# A Helical Minibinder Against a DUF4440 Domain Protein

A glutamine on one strand of the target, a DUF4440 domain-containing protein from an Acidobacteriota bacterium, offered both a surface to lean on and an amide for hydrogen bonding. The starting design, a 93-residue minibinder, laid its second helix across it. Every structure and binding effect described here was computed, and none was measured.

Target sequence: MKRILVIVAAFSAATALATWAHAQAATAKKPTRTPASTGAATEDQIMKMEKDRAAAVVRGDVAVLEKQTTDDYTFINRNGQLAGKSETMSALKSGDIKITANDVSDLKVRVYGNTAIVTGRTDTKGTMAGRDISGPVLFTRVYVKKDGRWQSVAFQQTPIVSP

Starting binder: SKAELKQDIAALKQLIKMAEDLKKSLKYAMKKGASPALKHWIKQSKEQVEAAAPNTEFAETKPKTMKEQVKALSKVLKEAKAQLKEDKKKLKS

A model of the two together, with the target as the first chain:
């Protein structure tokens, strides 16, 4: 029986990611360009939206998620798979993705005019097509402000792995 | 070397998880049907397994039906688990 040739670079990527996360936390500085009153209020609004989105996913409230998501939204999931808005919303609607817990922590928000970048952690319990997708991820989400409303334009998860 | 063996073990564990997950998703889709999103993710999952294990029947023949894909993935899993067991034994000796 011939040996399976396996081509995976998981160890190096996991080590680099863990090192990056520690370095990011150690060197992060408050942005200096913030307009005083609107910057803080916007950051609080975005943090609330992030928590509200996490709760809406658990409720299966697709209508809320659709309204807060741009038509050209992209999602890269914890398995490195890409989907758009229609795919993501249809999977939640159909129950192909079921999330039963979605705890958000370590939120950091950076606002650049009509763009906001969020990093954070989620501890998720759920399934996709019957398989377990539970576990912690770090994430980046990008919001854009269009017509006076903040909407998510991009979301990427990265699994937290042990060394 | 011992370092190479540890890397092979880690890679085999990841392949086994990927192949098991894909097999579950295919069986789910065969039983319940698949949303457009699930079809899209199954396609990406197949590509990931093919890239990770290019010299398997699954990757070389790219079976057309979900039933054939499940059968070929079961073969990948059997071989990868046997290889993992052998590599773990070598690491301890």
């Amino acid at each position: 029986m011939k040996r399976i040739l396996v081509i995976v670079a998981a160890f190096s990527a996991a080590t680099a990611l863990a090192t990056w996360a520690h370095a990011q936390a150690a060197t992060a500085k408050k942005p200096t360009r913030t307009p005083a009153s609107t910057g803080a209020a916007t950051e609080d609004q975005i943090m609330k939206m992030e928590k509200d989105r996490a709760a809406a996913v658990v409720r299966g409230d697709v209508a809320v998620l659709e309204k807060q998501t741009t038509d050209d939204y992209t999602f890269i999931n914890r398995n490195g798979q890409l989907a758009g808005k229609s795919e993501t919303m249809s999977a939640l609607k159909s129950g192909d993705i079921k999330i039963t817990a979605n705890d958000v922590s370590d939120l950091k928000v950076r606002v650049y005019g009509n763009t906001a970048i969020v990093t954070g952690r989620t501890d998720t319990k759920g399934t996709m097509a019957g398989r377990d997708i539970s576990g912690p991820v770090l994430f980046t989400r990008v919001y854009v402000k269009k017509d006076g409303r903040w909407q998510s334009v991009a979301f990427q998860q990265t699994p937290i792995v042990s060394p | 070397s011992k370092a190479e063996l540890k890397q092979d073990i880690a890679a085999l564990k990841q392949l086994i998880k990927m192949a098991e997950d894909l097999k579950k998703s295919l069986k789910y889709a065969m039983k319940k049907g698949a949303s457009p999103a699930l079809k899209h993710w199954i396609k990406q999952s197949k590509e990931q397994v093919e890239a990770a294990a290019p010299n398997t029947e699954f990757a070389e023949t790219k079976p057309k039906t979900m039933k054939e894909q499940v059968k070929a993935l079961s073969k990948v899993l059997k071989e990868a688990k046997a290889q993992l067991k052998e590599d773990k034994k070598k690491l301890k000796s």

That glutamine, Gln81, met the binder's Trp41, Gln44 and Ser45. The binder's first helix reached target loops bearing Asp96, Ala129 and Arg131, while residues scattered along the binder touched the target's N-terminal segment, from Met1 to Ile7. Each variant was compared with the reference, the best design up to that point. All mutations were in the binder.

## Gln44 to Arg, Ser45 to Leu, Glu79 to Arg and Glu86 to Asn

In helix 2, Gln44 lay against the target's Gln81 and hydrogen-bonded to its Leu82 backbone, while Ser45 bonded to Gln81. In helix 4, Glu79 rested on the target's Met1 and Ile4, and Glu86 grazed its Arg3.

With these four mutations applied, predicted contact with the target weakened drastically. No reliable pose emerged. Disrupted hydrogen bonding along the strand was a plausible cause, as was added positive charge near Arg3, but the effects could not be separated.

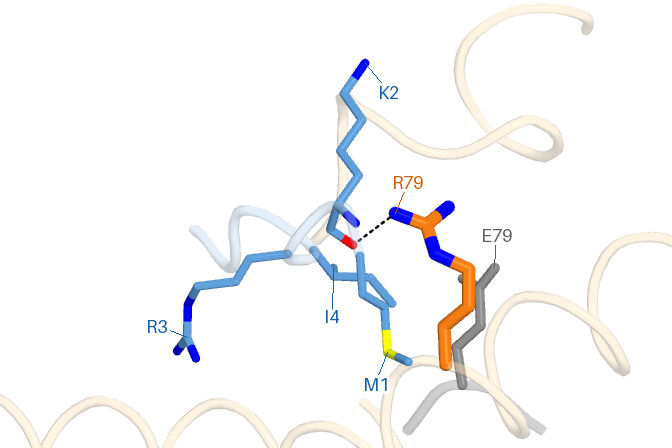
Glu79 to Arg near the target's Met1, Lys2, Arg3 and Ile4, with the old side chain gray, the new one orange and target residues blue. Throughout, dashed lines are the polar contacts of just the one model drawn; a bond that most other predictions lack is treated as absent in the text.

## Asp8 to Glu

Asp8, in helix 1, only brushed the target's Arg3. With glutamate engineered in, the binder was predicted to be an essentially unchanged partner, and the reference stood.

The longer side chain formed a salt bridge with Arg3, as did the binder's Glu86, and its Tyr28 settled against the target's Asp96. Exposed ion pairs often gain little over hydration, which may explain the indifference.

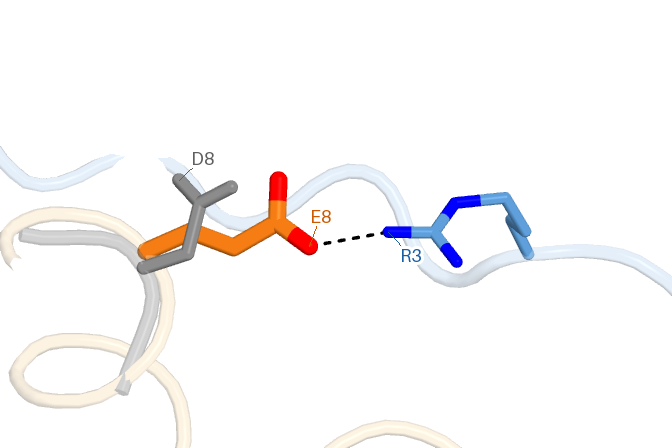
Asp8 to Glu beside the target's Arg3.

## Ala11 to Pro, Ala37 to Asn, Leu38 to Tyr and Gln44 to Ile

Ala11, in helix 1, touched the target's Val6. In helix 2, Ala37 sat against the target's Glu87 and Ala91, Leu38 met Ala129, and Gln44 engaged Gln81 and Leu82.

This combination was likely a far poorer binder than the reference, and it could not be placed on the target with confidence. Proline disrupts helices, larger residues at 37 and 38 might crowd the interface, and isoleucine has no side-chain hydrogen bonds to offer. Any of these could have contributed.

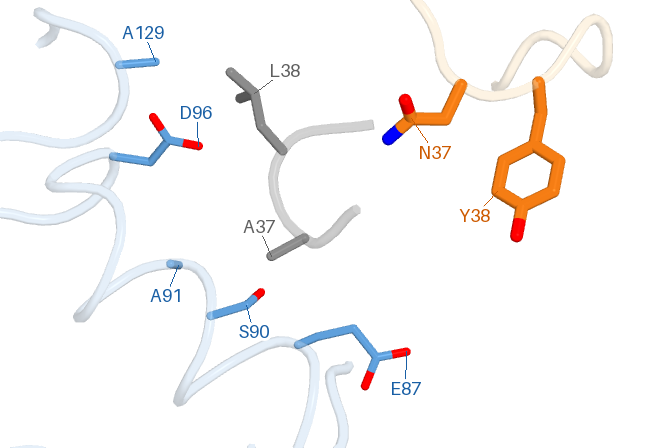
Leu38 to Tyr and Ala37 to Asn, overlaid on the reference pose, with the target's Glu87, Ser90, Ala91, Asp96 and Ala129.

## Ala51 to Val

Ala51, in helix 2, made glancing contact with the target's Ile7. The prediction flagged valine as probably neutral for affinity, and it was not kept. It too only skimmed Ile7, so its extra bulk apparently found nothing to fill.

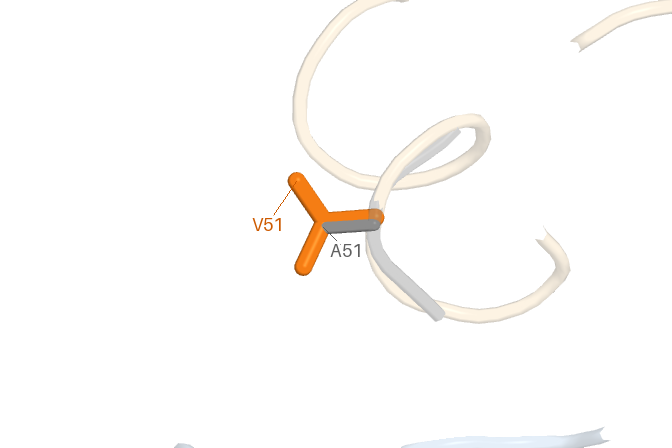
Ala51 to Val, with no target residue near enough to be drawn.

## Ile42 to Leu

Ile42, in helix 2, had no persistent contact with the target. The computed reading on leucine was a probable gain in affinity, and this variant became the reference.

Leu42 had no lasting target contact either. Elsewhere, the binder's Tyr28 packed against the target's Asp96 and its Gln48 bonded to Gln81, while its Pro54 left Leu5. Leucine suits helices better than β-branched isoleucine, so it may have steadied the helix facing the target.

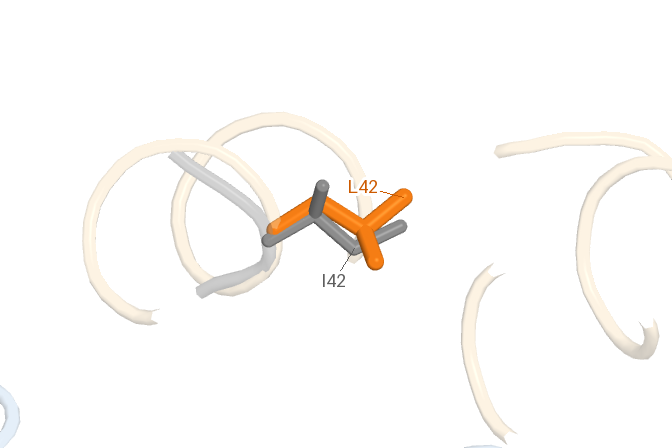
Ile42 to Leu, with no target residue within drawing range.

## Asp8 to Glu alongside Leu42

In the Leu42 reference, Asp8 still just reached the target's Arg3. With glutamate there, the complex was expected to form about as readily, and the mutation was set aside.

The binder's Glu8 and Glu86 again paired with Arg3, and its Pro54 returned to the target's Leu5. In both backgrounds, then, these salt bridges brought no evident predicted benefit.

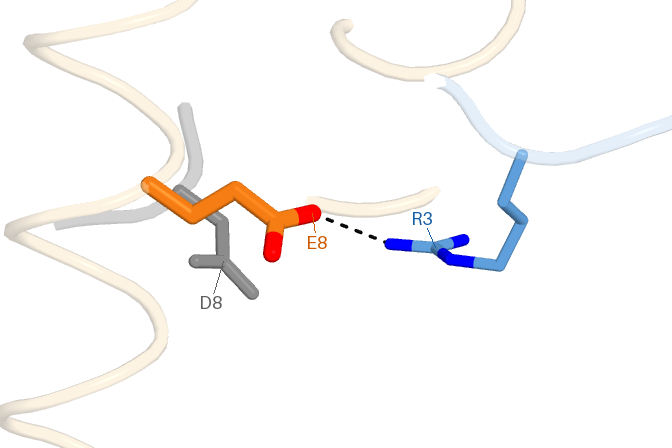
Asp8 to Glu in the Leu42 binder, beside the target's Arg3.

## Leu15 to Phe, Thr56 to Gln, Gln83 to Glu and Lys90 to Leu

All four positions faced the target's N-terminal segment. Leu15 in helix 1 touched Val6, and Thr56 in helix 3 touched Ile4. In helix 4, Gln83 lay against Arg3 and Ile4 and bonded to the Ile4 backbone, while Lys90 stood near the similarly charged Arg3.

When these mutations were applied, modelled binding strengthened, and all four entered the reference. None of the new residues held a steady target contact. The binder's Ala11 and Leu12 also released Val6, its Gln14 released Val8, and its Trp41 gained packing against the target's Glu87. The N-terminal contacts thus appeared dispensable. Relief of the Lys90 repulsion may have helped, but no single mutation could be credited.

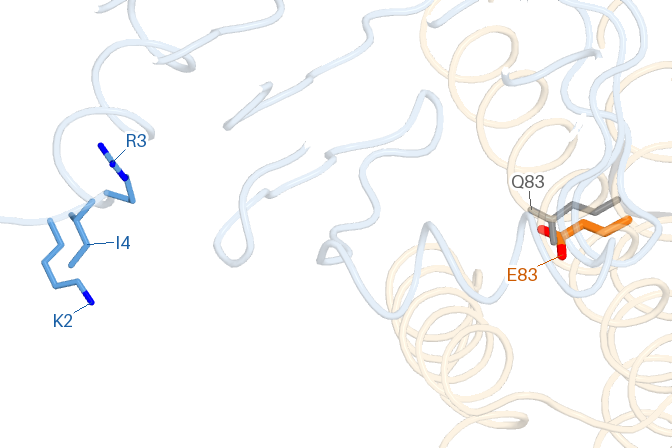
Gln83 to Glu with the target's Lys2, Arg3 and Ile4.

## Asp21 to Glu, Ser25 to Gln, Trp41 to Ile and Ser45 to His

In helix 1, Asp21 formed a salt bridge with the target's Arg131, and Ser25 bonded to its Ala129 backbone. Trp41 covered the target's Gln81, Ala83, Glu87, Ala91 and Met128, while Ser45 bonded to Gln81.

So engineered, the binder was predicted to be a looser partner. Glu21 kept the salt bridge, and Gln25 bonded to the Met128 backbone while leaning on Ala129 and Arg131. Ile41 reached only Gln81 and Met128, and His45 lay against Arg131. The hydrogen bonds to Gln81 from binder positions 45 and 48 disappeared. These losses and the reduced coverage at 41 probably outweighed the new contacts, though their shares were unknown.

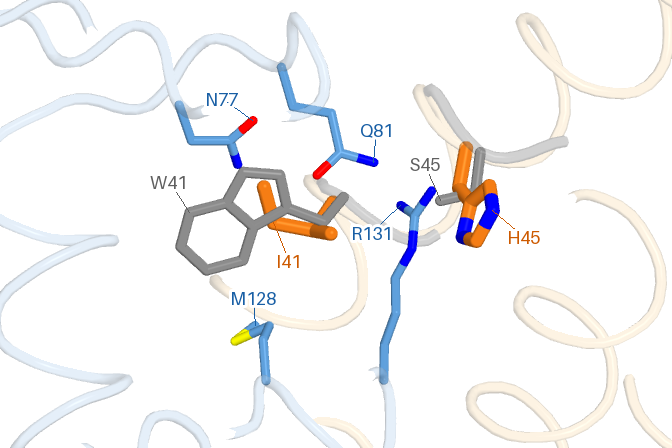
Trp41 to Ile and Ser45 to His, with the old binder overlaid on the new pose, among the target's Asn77, Gln81, Met128 and Arg131.

## Trp41 to Lys

Trp41 spread its ring over the target patch between Gln81, Ala91 and Met128. Lysine here likely made a far poorer binder than the reference, with no dependable pose in the model. A flexible, charged chain presumably could not replace a broad ring on a surface made partly of alanine and methionine.

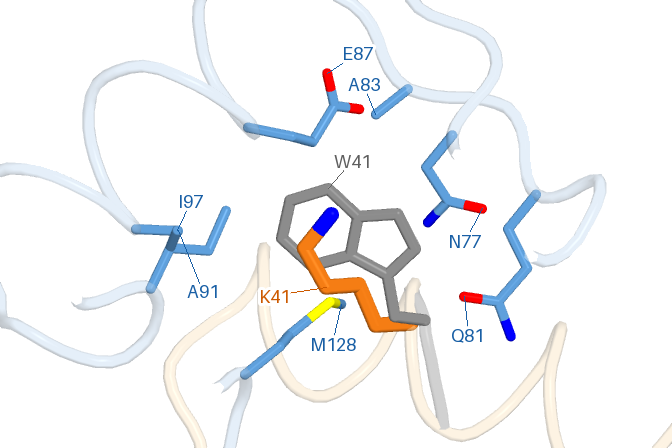
Trp41 to Lys, overlaid on the reference pose, with the target's Asn77, Gln81, Ala83, Glu87, Ala91, Ile97 and Met128.

## Ser25 to Ala, Tyr28 to Asp, Ala37 to Asn and Leu38 to Phe

Ser25 bonded to the target's Ala129 backbone. Tyr28, also in helix 1, bonded to Asp96 and lay across Asp96, Ala129 and Gly130. Ala37 touched the target's Glu87, and Leu38 skimmed Asp96 and Ala129.

The prediction flagged a probable severe loss of affinity and left the pose unresolved. The set removed hydrogen-bonding hydroxyls and put a negative charge where the binder had faced Asp96. Both seemed unfavorable, although crowding at 37 or 38 could also have mattered.

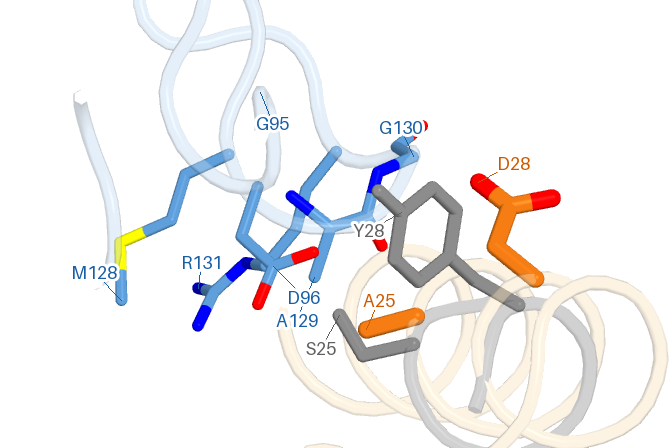
Tyr28 to Asp and Ser25 to Ala, overlaid on the reference pose, with the target's Gly95, Asp96, Met128, Ala129, Gly130 and Arg131.

## Trp41 to Tyr

The reference's Trp41 contacted the target's Gln81, Ala83 and Met128, and extended to the helix bearing Glu87 and Ala91. Tyrosine read as a probable gain in computed affinity and was carried forward.

Tyr41 packed against Gln81, Ala83 and Met128, and its backbone hydrogen-bonded to Gln81. It no longer touched Glu87 or Ala91, and the binder's Gln48 lost its bond to Gln81. The smaller ring may have let the helix seat better against the strand while retaining a flat aromatic face.

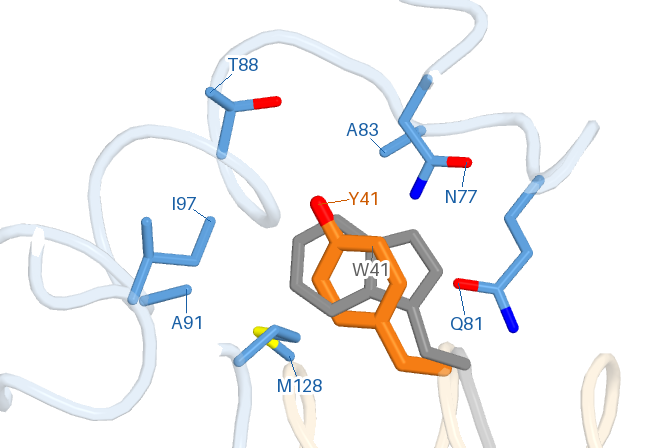
Trp41 to Tyr among the target's Asn77, Gln81, Ala83, Thr88, Ala91, Ile97 and Met128.

## Gln44 to Ala

Gln44 rested on the target's Gln81 and bonded to its Leu82 backbone. After this mutation, the complex was expected to form less readily.

Ala44 still touched Gln81, but the Leu82 bond was gone and the binder's Tyr41 stopped packing on Gln81. Gains elsewhere, including hydrogen bonds from the binder's Ser35 to Asp96 and its Gln48 to Gln81, did not compensate. The glutamine amide probably helped fasten the helix to the strand's backbone.

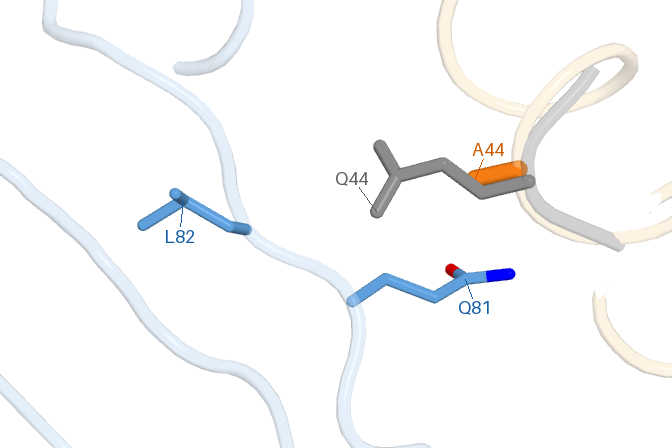
Gln44 to Ala beside the target's Gln81 and Leu82.

## Tyr41 to Val

Tyr41 lay on the target's Gln81, Ala83 and Met128, with a backbone bond to Gln81. When valine was introduced, predicted binding weakened sharply.

Val41 merely grazed Gln81, Met128 and Arg131. The binder's Asp21 lost its salt bridge to Arg131, although Ser25 bonded to that arginine, Tyr28 touched Gly130 and Ser35 bonded to Asp96. Valine seemed too short to cover the patch, suggesting that hydrophobicity alone was insufficient.

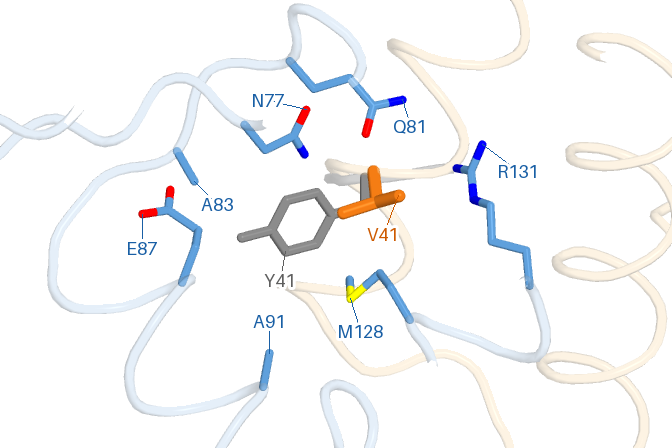
Tyr41 to Val with the target's Asn77, Gln81, Ala83, Glu87, Ala91, Met128 and Arg131.

## Asp21 to Ser

Asp21 lay against the target's Arg131 and paired with its charge. With serine installed, the modelled binder became a looser partner.

Ser21 still touched Arg131, and the binder's Lys24 picked up Gly130, but the salt bridge was lost. Unlike the pairings with Arg3, this one appeared to matter, perhaps because neighboring contacts held its partners in place.

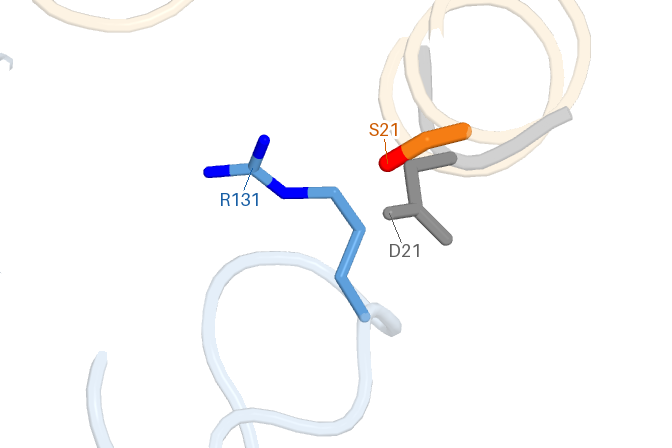
Asp21 to Ser beside the target's Arg131.

## Ser25 to Val

Ser25 hydrogen-bonded to the backbone of the target's Ala129. Valine at this position was predicted to make a poorer binder than the reference.

Val25 packed against Ala129 without the hydrogen bond, and the binder shifted on the target. The serine hydroxyl may have fixed helix 1 against this loop in a way that nonpolar contact could not.

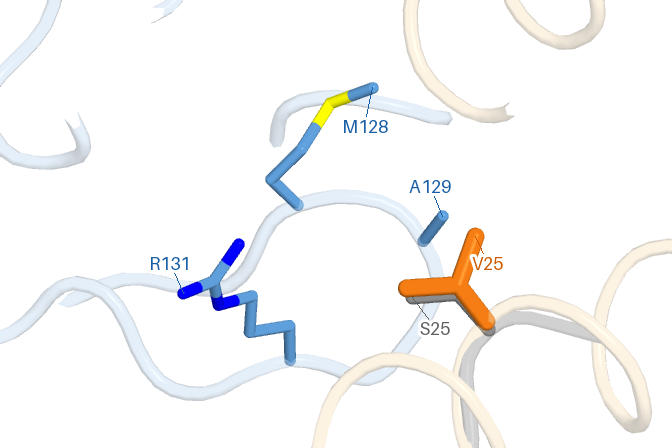
Ser25 to Val, with the old binder overlaid on the new pose, near the target's Met128, Ala129 and Arg131.

## The resulting design

The best design was the Trp41 to Tyr variant, which also carried Leu15 to Phe, Ile42 to Leu, Thr56 to Gln, Gln83 to Glu and Lys90 to Leu. Its predicted binding far exceeded that of the start, and its interface was modelled with confidence.

Final binder: SKAELKQDIAALKQFIKMAEDLKKSLKYAMKKGASPALKHYLKQSKEQVEAAAPNQEFAETKPKTMKEQVKALSKVLKEAKAELKEDKKLLKS

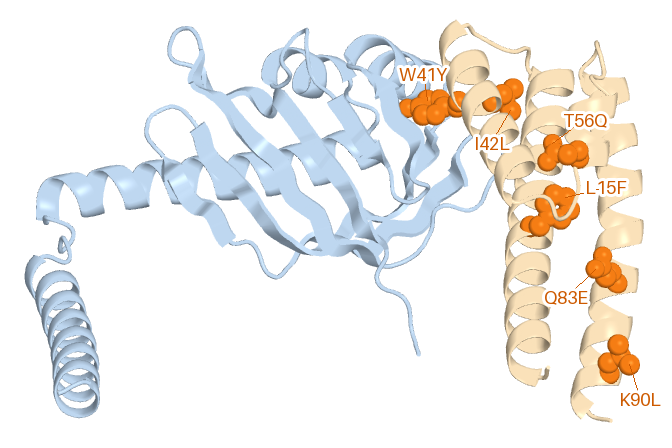
The final complex, with the target pale blue, the binder pale orange and side chains differing from the start as orange spheres.

## What the target wanted from a binder

The predictions favored an interface carried by two helices. On helix 2, position 41 called for an aromatic ring over the target's Gln81, Ala83 and Met128, with tyrosine preferred to tryptophan. Around it, polar side chains followed the strand: His40 and Gln44 bonded to the Leu82 backbone, Ser45 to Gln81, and Gln48 to the Asn79 backbone. Of these, only Gln44 was tested alone. Leucine was favored over isoleucine at 42, apparently indirectly.

On helix 1, the predictions favored an acid at 21 for the target's Arg131 and a small hydrogen-bonding residue at 25 for its Ala129 backbone. Tyr28 against Asp96 and Ala37 against Glu87 completed the interface, though neither was mutated in isolation.

The predictions argued against lysine or a short aliphatic residue at 41, and against stripping the polar groups from 21, 25 or 44. Added salt bridges to the target's Arg3 earned no clear predicted benefit, and the best design made no steady contact with that N-terminal segment.